# Reshaping a Three-Helix Minibinder for a BLUF Domain

Target, a BLUF domain-containing protein from Marinilabiliales: MSKLIHIVYISISHRDLSEKELSDFLREIRAKNKKLNITGLLLYKDGSFIQVIEGEEETLQTLFKQVKNDSRHTNIIELLTEPITERSFPDWSMGFRVVETKDLEKIRGFSALMNEEHDSEVLPGIADQVLMLLNSFRHYT

Starting binder, a 65-residue minibinder: MKEREKEFIKEVFEIKKKLRKKGKSSKILTIADFFIVLYLMAPNEEMKKRIEKALEKLVKQFEKQ

Predicted structure:
Amino acid sequence: MSKLIHIVYISISHRDLSEKELSDFLREIRAKNKKLNITGLLLYKDGSFIQVIEGEEETLQTLFKQVKNDSRHTNIIELLTEPITERSFPDWSMGFRVVETKDLEKIRGFSALMNEEHDSEVLPGIADQVLMLLNSFRHYT
Amino acid sequence: MKEREKEFIKEVFEIKKKLRKKGKSSKILTIADFFIVLYLMAPNEEMKKRIEKALEKLVKQFEKQ
């Protein structure tokens, strides 16, 4: 009996991908996910990523085996594999988010919040900047 | 911003402090930052709870190292 599941996993790469390499990677993922009725979200920065993928259990398990064998997906760590009752990202073949150092600088206070005693005072501004960053992602889906 | 979202962000920052004191790499700290984005993008409370669980799994994974 087919179940809807999600898999949440991370990858930590030895090197950062170029813009072209990342673009080609995302194009490939989106095309494959659309054909397999997989939805989800990818966040990427400096060679590291986290992915949430959602789909039918047998399809996702087969795909995840391929992901583990892909040389572009080094140091894979699976965090969750669980049944779900509904998709969190149903309209997204793969929502895409690139978080670069410059984007974190625009989100004032990430580093300062970690290193300063008055970190809580910056949180409202950070949330607004994160939401603006999320809206900029629509171009890639 | 909702009070629960602020509390989660503070929790991630505290986790990052602990990982940094243990000498963990900047790449793991970056992954922790991604949990903030995921949490804010989550469309419902069920997904937010799963993100919290995933963060706990991340922390446990790197406490064993």

BLUF domains are known as flavin-binding sensors of blue light. Every structure and every outcome described here comes from a structure prediction model; no assay has measured any of this binding.

The site on the target combines β-strands and helices. The strands offer a largely greasy surface, including Ile10, Leu43, Ile50, Val52 and Leu79, and the helices add Phe110, Met114, Leu131 and Leu134. Charge is present too: Glu82 is acidic, while Arg108 and Arg138 are basic. The binder answers with three helices. Its helix 2 supplies many nonpolar side chains, among them Ile31, Phe34, Phe35 and Leu38, while helices 1 and 3 bring a mixture of greasy and charged residues.

Each design below carries one swap, made on the current lead, meaning the best design so far. The starting binder is the first lead.

## 1. Gln61Val

This swap in helix 3 is predicted to bind more tightly than the starting binder, by a plain margin, so it becomes the current lead. Binder Gln61 lies against the target's Ile77, and Val61 keeps that same contact. A likely reason is polarity: a nonpolar valine suits an isoleucine neighbor better than glutamine's amide does. Elsewhere, binder Ile9 now reaches target Met114, and the backbone of binder Lys27 gains a hydrogen bond to target Ser48. These changes may contribute as well.

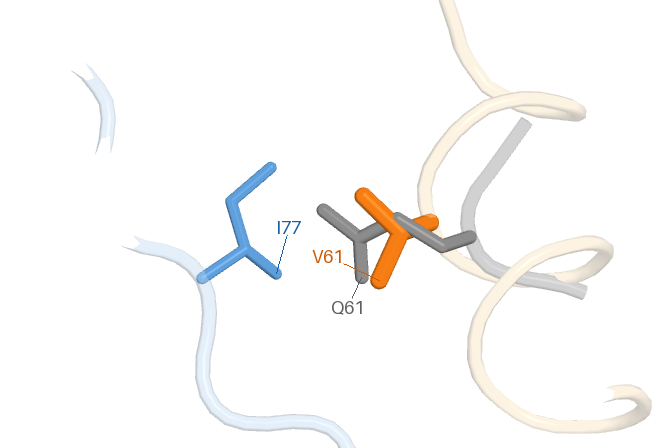
Close-up of Gln61Val beside target Ile77, with the old side chain gray, the new one orange and the target residue blue. Dashes in these pictures mark polar contacts in a single prediction; only those that persist from model to model count as bonds in the text.

## 2. Leu38Ile

The calculation sees no real difference between this helix 2 swap and the current lead, which stays in place. Binder Leu38 sits among the target's Leu43, Ile50 and Val52, and Ile38 touches the same three residues. Leucine and isoleucine are equally greasy and equal in atom count, so this patch probably accepts either shape.

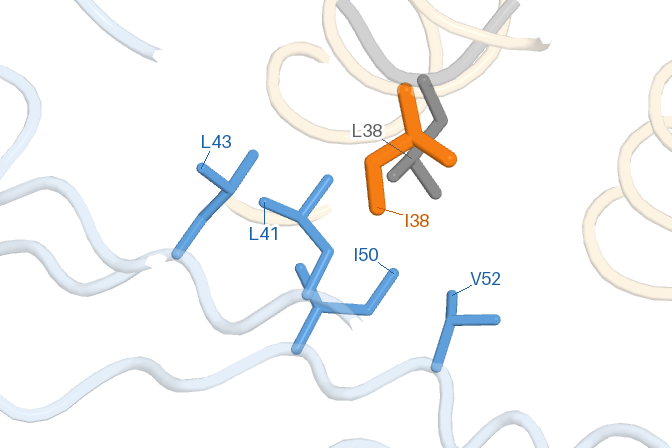
Close-up of Leu38Ile with target residues Leu41, Leu43, Ile50 and Val52.

## 3. Leu58Ile

Here the outcome is a large loss: the design is predicted to bind far more weakly, and the lead is unchanged. In the lead, binder Leu58 on helix 3 rests against target Leu79. With Ile58, the model no longer settles on a trustworthy arrangement of the two proteins, so the new contacts cannot be read. Size and polarity hardly change in this swap, and the contacts do not explain so steep a drop.

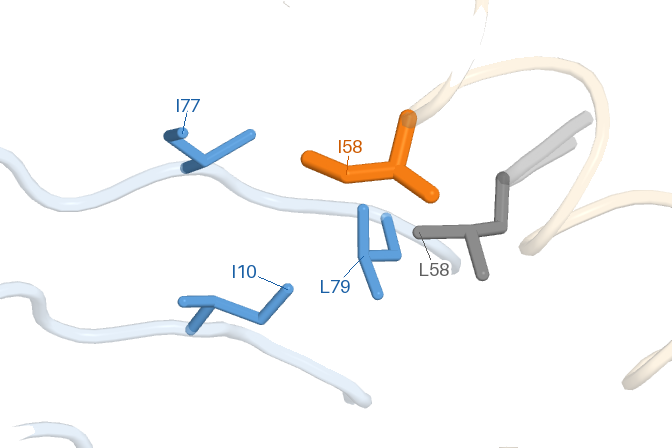
Close-up of Leu58Ile with target residues Ile10, Ile77 and Leu79.

## 4. Lys57Trp

Tryptophan at this helix 3 position is strongly disfavored by the calculation, and the lead carries on without it. Binder Lys57 lies along target Leu79, presumably through the greasy part of its long chain. The tryptophan version gives no reliable complex, so its own contacts are unknown. One possible reason is bulk: the wide, rigid ring system may not fit where a slim, flexible lysine does.

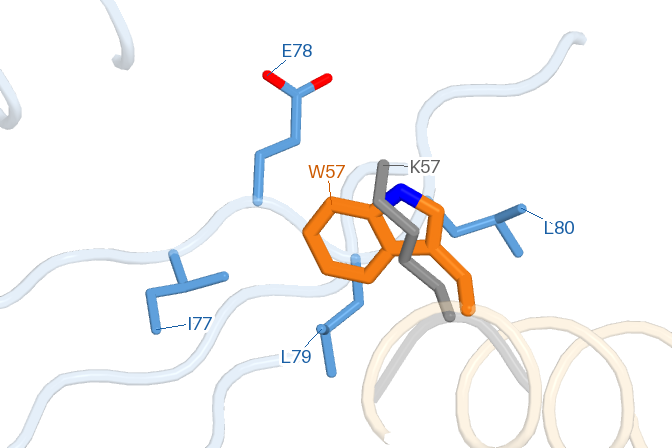
Close-up of Lys57Trp, laid onto the earlier design's pose, with target residues Ile77, Glu78, Leu79 and Leu80.

## 5. Lys10Val

This helix 1 swap is predicted to leave binding about where it was, and the lead is kept. Binder Lys10 touches target Met114; Val10 instead meets target Leu123, as the whole binder shifts its pose. The shift brings binder Glu5 into a salt bridge with target Arg138 and binder Lys6 into one with target Asp128. It also costs binder Ile9 its contacts with target Phe110 and Met114. The gains and losses may roughly cancel.

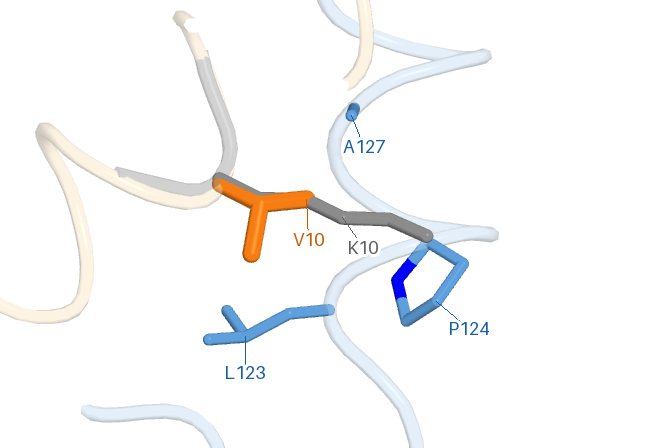
Close-up of Lys10Val, the old binder laid onto the new pose, with target residues Leu123, Pro124 and Ala127.

## 6. Asp33Trp

Neither helped nor hurt, by the model's reckoning, this design leaves the lead as it was. Binder Asp33, on helix 2, touches target Leu104 and forms a salt bridge with target Arg108. Trp33 gives up that charge pairing but spreads over target Lys45, Leu104, Phe110, Ser111 and Met114. The pose shifts as well, with the same gains and losses elsewhere as in the Lys10Val design. Broad aromatic contact may make up for the lost salt bridge, though the shift clouds the comparison.

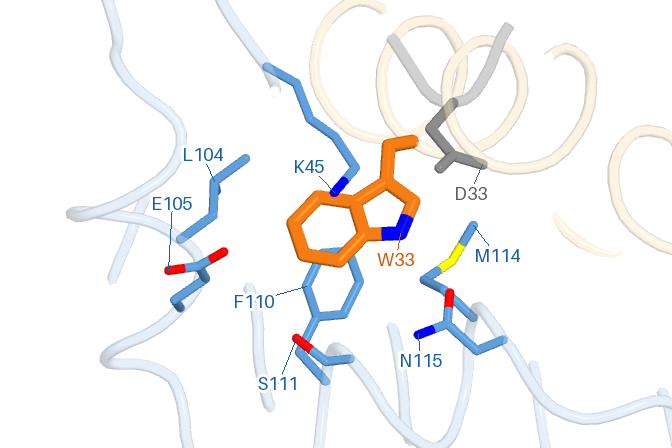
Close-up of Asp33Trp with target residues Lys45, Leu104, Glu105, Phe110, Ser111, Met114 and Asn115.

## 7. Ala54Lys

Lysine here is expected to hurt badly, and the lead does not change. Binder Ala54 sits on helix 3 with only light contact to the target's Val8, Leu79 and Leu80. Once Lys54 replaces it, the predicted complex loses its definition and no contacts can be trusted. The likely trouble is a long, charged side chain placed where the neighbors are nonpolar and the original residue is tiny.

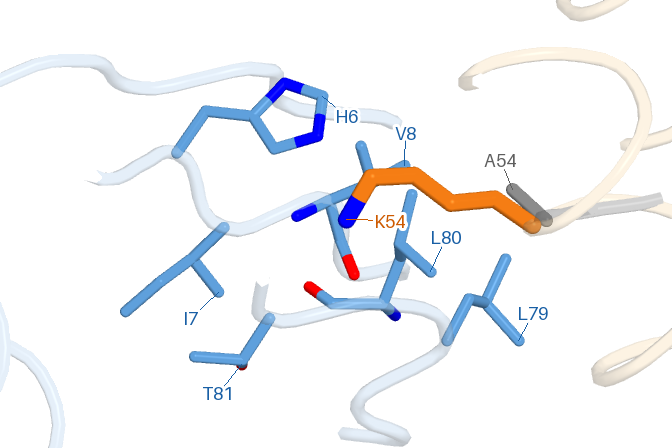
Close-up of Ala54Lys, laid onto the earlier design's pose, with target residues His6, Ile7, Val8, Leu79, Leu80 and Thr81.

## 8. Leu40Phe

Phenylalanine at this helix 2 position comes out level with the current lead, which is retained. Binder Leu40 touches target Leu134. Phe40 keeps that contact and adds target Leu131, while its backbone forms a hydrogen bond to target Arg138. Elsewhere, binder Arg50 picks up a salt bridge with target Glu82. The larger greasy ring appears to be tolerated, yet the added contacts bring no predicted gain.

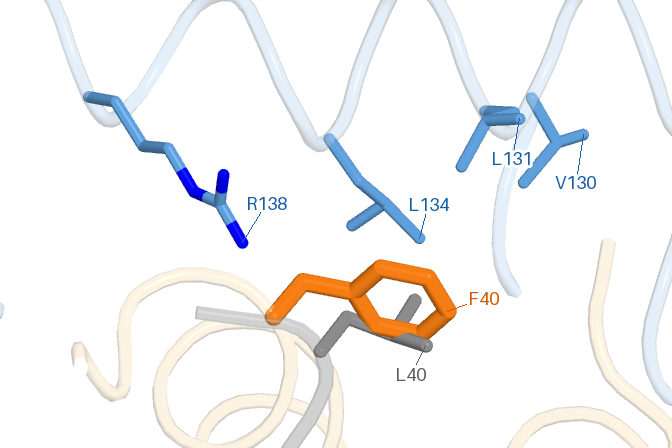
Close-up of Leu40Phe with target residues Val130, Leu131, Leu134 and Arg138.

## 9. Lys17Arg

The prediction barely registers this swap on helix 1, and the lead stands. Binder Lys17 has only a marginal contact with target Asn115, and Arg17 has no lasting contact with the target at all. Both side chains carry a positive charge, and neither is much involved in the interface, which probably accounts for the flat result.

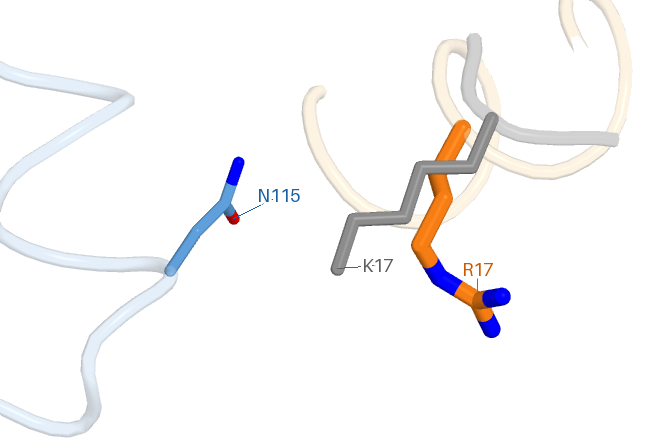
Close-up of Lys17Arg with target residue Asn115.

## 10. Ile9Asp

Aspartate in this part of helix 1 is predicted to bind far more weakly, so the lead is not replaced. Binder Ile9 lies against target Phe110 and Met114, both nonpolar. Asp9 loses them and turns to target Ser111, where it forms a hydrogen bond. Binder Phe13 also loses its contact with Ser111, and the Lys27 backbone loses its hydrogen bond to target Ser48. Putting a negative charge in a greasy setting is the likely cost, one that a single new hydrogen bond does not seem to repay.

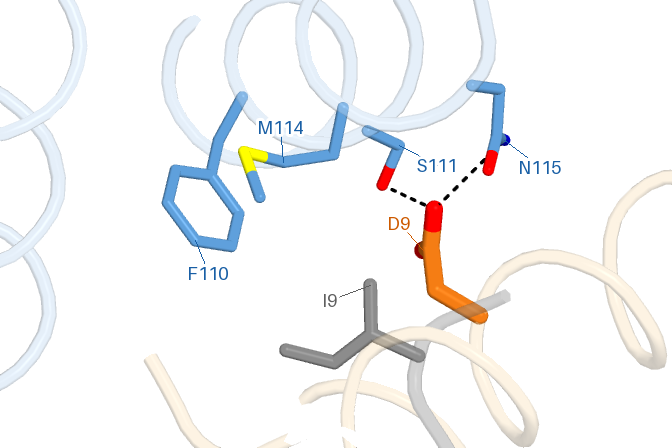
Close-up of Ile9Asp with target residues Phe110, Ser111, Met114 and Asn115.

## 11. Phe13Tyr

Adding a hydroxyl group here makes no predicted difference, and the lead remains. Binder Phe13, on helix 1, touches target Ile107 and Ser111. Tyr13 keeps Ser111 but loses Ile107, while binder Arg50 regains a salt bridge with target Glu82 elsewhere. The two aromatic rings are similar in size, which may be why the site accepts both.

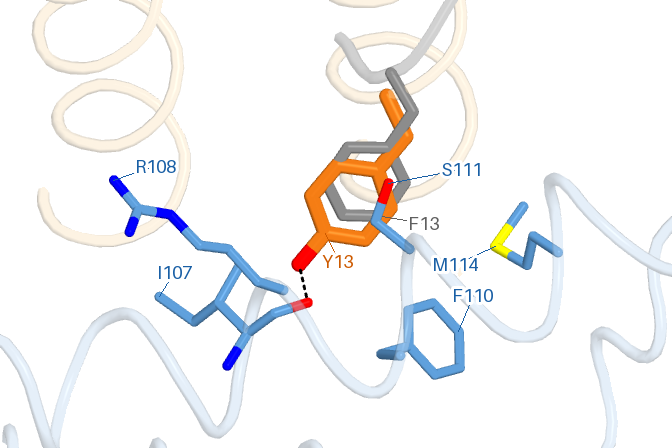
Close-up of Phe13Tyr with target residues Ile107, Arg108, Phe110, Ser111 and Met114.

## 12. Arg50His

Histidine at this helix 3 position is favored by the calculation, plainly so, and the design becomes the current lead, carrying Gln61Val with it. In the previous lead, binder Arg50 touches target His6, Leu80 and Ile84. His50 keeps His6 and Leu80, adds a hydrogen bond to His6, and trades Ile84 for Glu82. Nearby, binder Glu46 now touches target Ile84 and Thr85 and hydrogen-bonds to the backbone of Thr85. A shorter side chain that is still polar may suit this mixed spot, perhaps leaving room for Glu46.

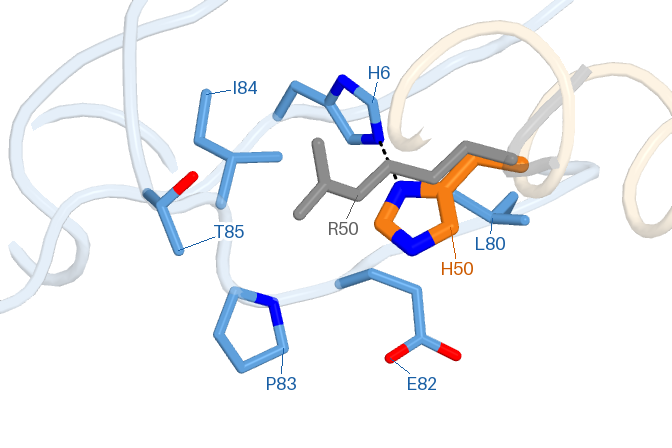
Close-up of Arg50His with target residues His6, Leu80, Glu82, Pro83, Ile84 and Thr85.

## 13. Thr30Ile

Measured against the new lead, this helix 2 swap is predicted to perform about the same and is not carried forward. Binder Thr30 touches target Lys45; Ile30 keeps that contact and adds target Ser48. At the same time, binder Ala54 loses its contact with target Leu80. The new neighbor, serine, is polar, so extra greasy surface may have little to gain here.

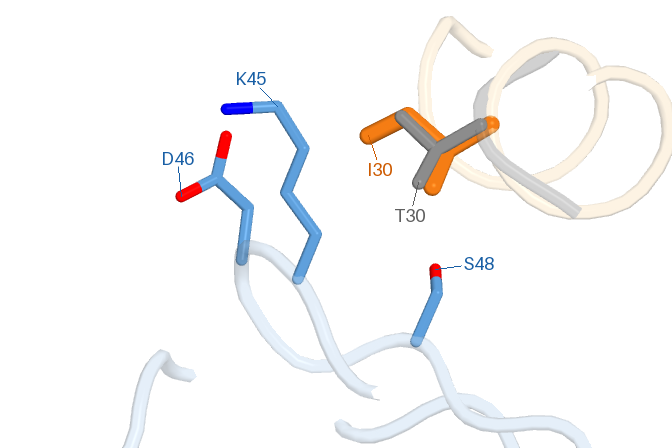
Close-up of Thr30Ile with target residues Lys45, Asp46 and Ser48.

## 14. Lys10Trp

Position 10 returns with a much larger side chain, and again the predicted binding is essentially unchanged; the lead holds. Binder Lys10 touches target Met114, whereas Trp10 finds no stable partner on the target. Binder Lys6 loses its own contact with Met114. The lost contacts carry no visible penalty, which suggests that this position contributes little.

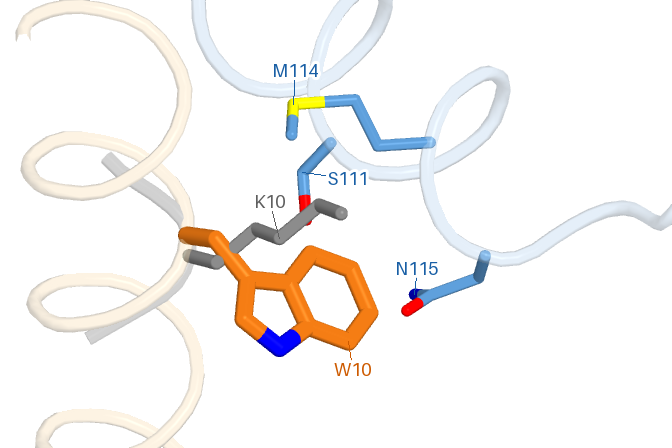
Close-up of Lys10Trp with target residues Ser111, Met114 and Asn115.

## 15. Lys27Arg

Exchanging one positive side chain for another on helix 2 is expected neither to help nor to hurt, and the lead continues. Binder Lys27 touches target Ile12 and Ser13, and its side chain hydrogen-bonds to the backbones of target Ser13 and Asp46. Arg27 preserves both of those bonds and the contact with Ile12, losing only its packing against Ser13. The shared positive charge and hydrogen-bonding ability probably explain the tie.

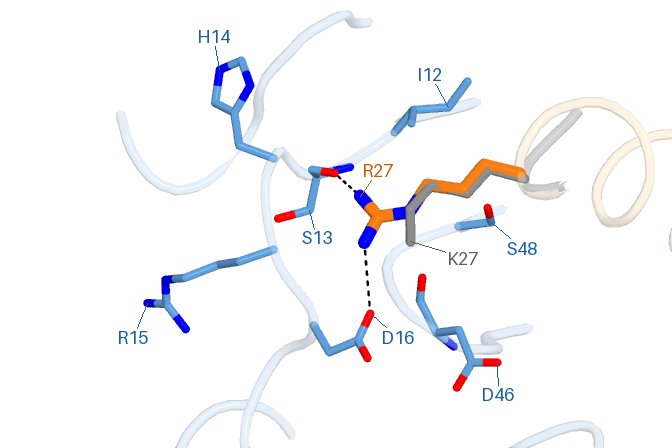
Close-up of Lys27Arg with target residues Ile12, Ser13, His14, Arg15, Asp16, Asp46 and Ser48.

## 16. Ala54His

Histidine at position 54 is predicted to weaken binding by a wide margin, and the lead keeps its alanine. Binder Ala54 touches target Val8 and Leu80. His54 keeps Leu80, loses Val8, and gains a hydrogen bond to target Glu82. Farther off, binder Lys27 loses its contact with Ile12 and its backbone hydrogen bond to Ser48, and binder Asp33 loses contact with Leu104. As with lysine here, added bulk and polarity are the likely problem, and the new hydrogen bond does not offset it.

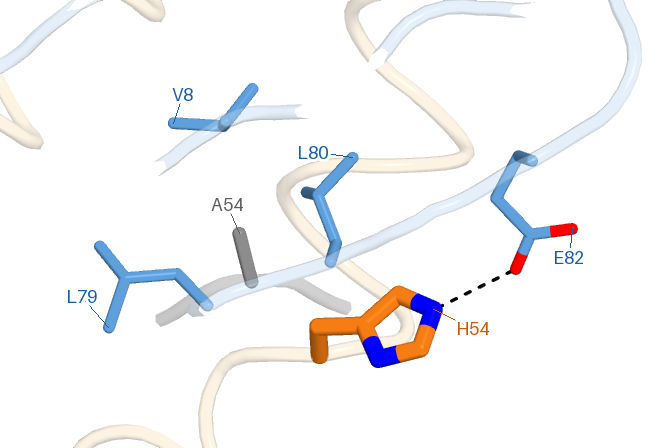
Close-up of Ala54His with target residues Val8, Leu79, Leu80 and Glu82.

## The final design

The overall best is the Gln61Val/Arg50His design, which is predicted to bind far more tightly than the starting binder:

Final binder: MKEREKEFIKEVFEIKKKLRKKGKSSKILTIADFFIVLYLMAPNEEMKKHIEKALEKLVKVFEKQ

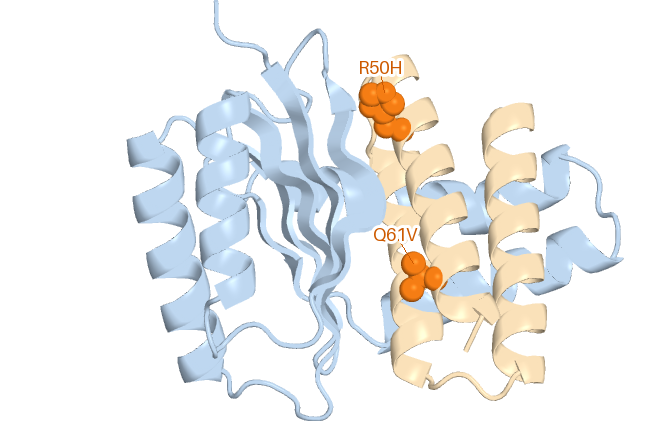
The whole final complex, with the target pale blue, the binder pale orange and the side chains that differ from the start shown as orange spheres.

## What this target wants from a binder

The predictions favor a greasy core on helix 2, where Ile31, Phe34, Phe35, Leu38 and Met41 cover the target's nonpolar strand residues. Of these, only Leu38 is tested, and it tolerates isoleucine. On helix 1, position 9 should stay nonpolar to face Phe110 and Met114, since aspartate is heavily penalized. Position 13 accepts either phenylalanine or tyrosine.

Helix 3 is the most sensitive region. The predictions favor valine over glutamine beside Ile77, and histidine over arginine near His6 and Glu82. They favor a small residue at 54, where both lysine and histidine fail badly. Leucine at 58 and lysine at 57 are best left alone, although the reason at 58 remains unclear.

A positive side chain at 27 keeps its hydrogen bonds whether it is lysine or arginine. The salt bridge from Asp33 to Arg108 looks replaceable by broad aromatic contact, with some doubt because the pose moves. Positions 10 and 17 offer little leverage in the swaps tried. Above all, avoid placing charge or bulk against the greasy strands without a clear partner, and do not count on one new hydrogen bond to pay for lost nonpolar contact.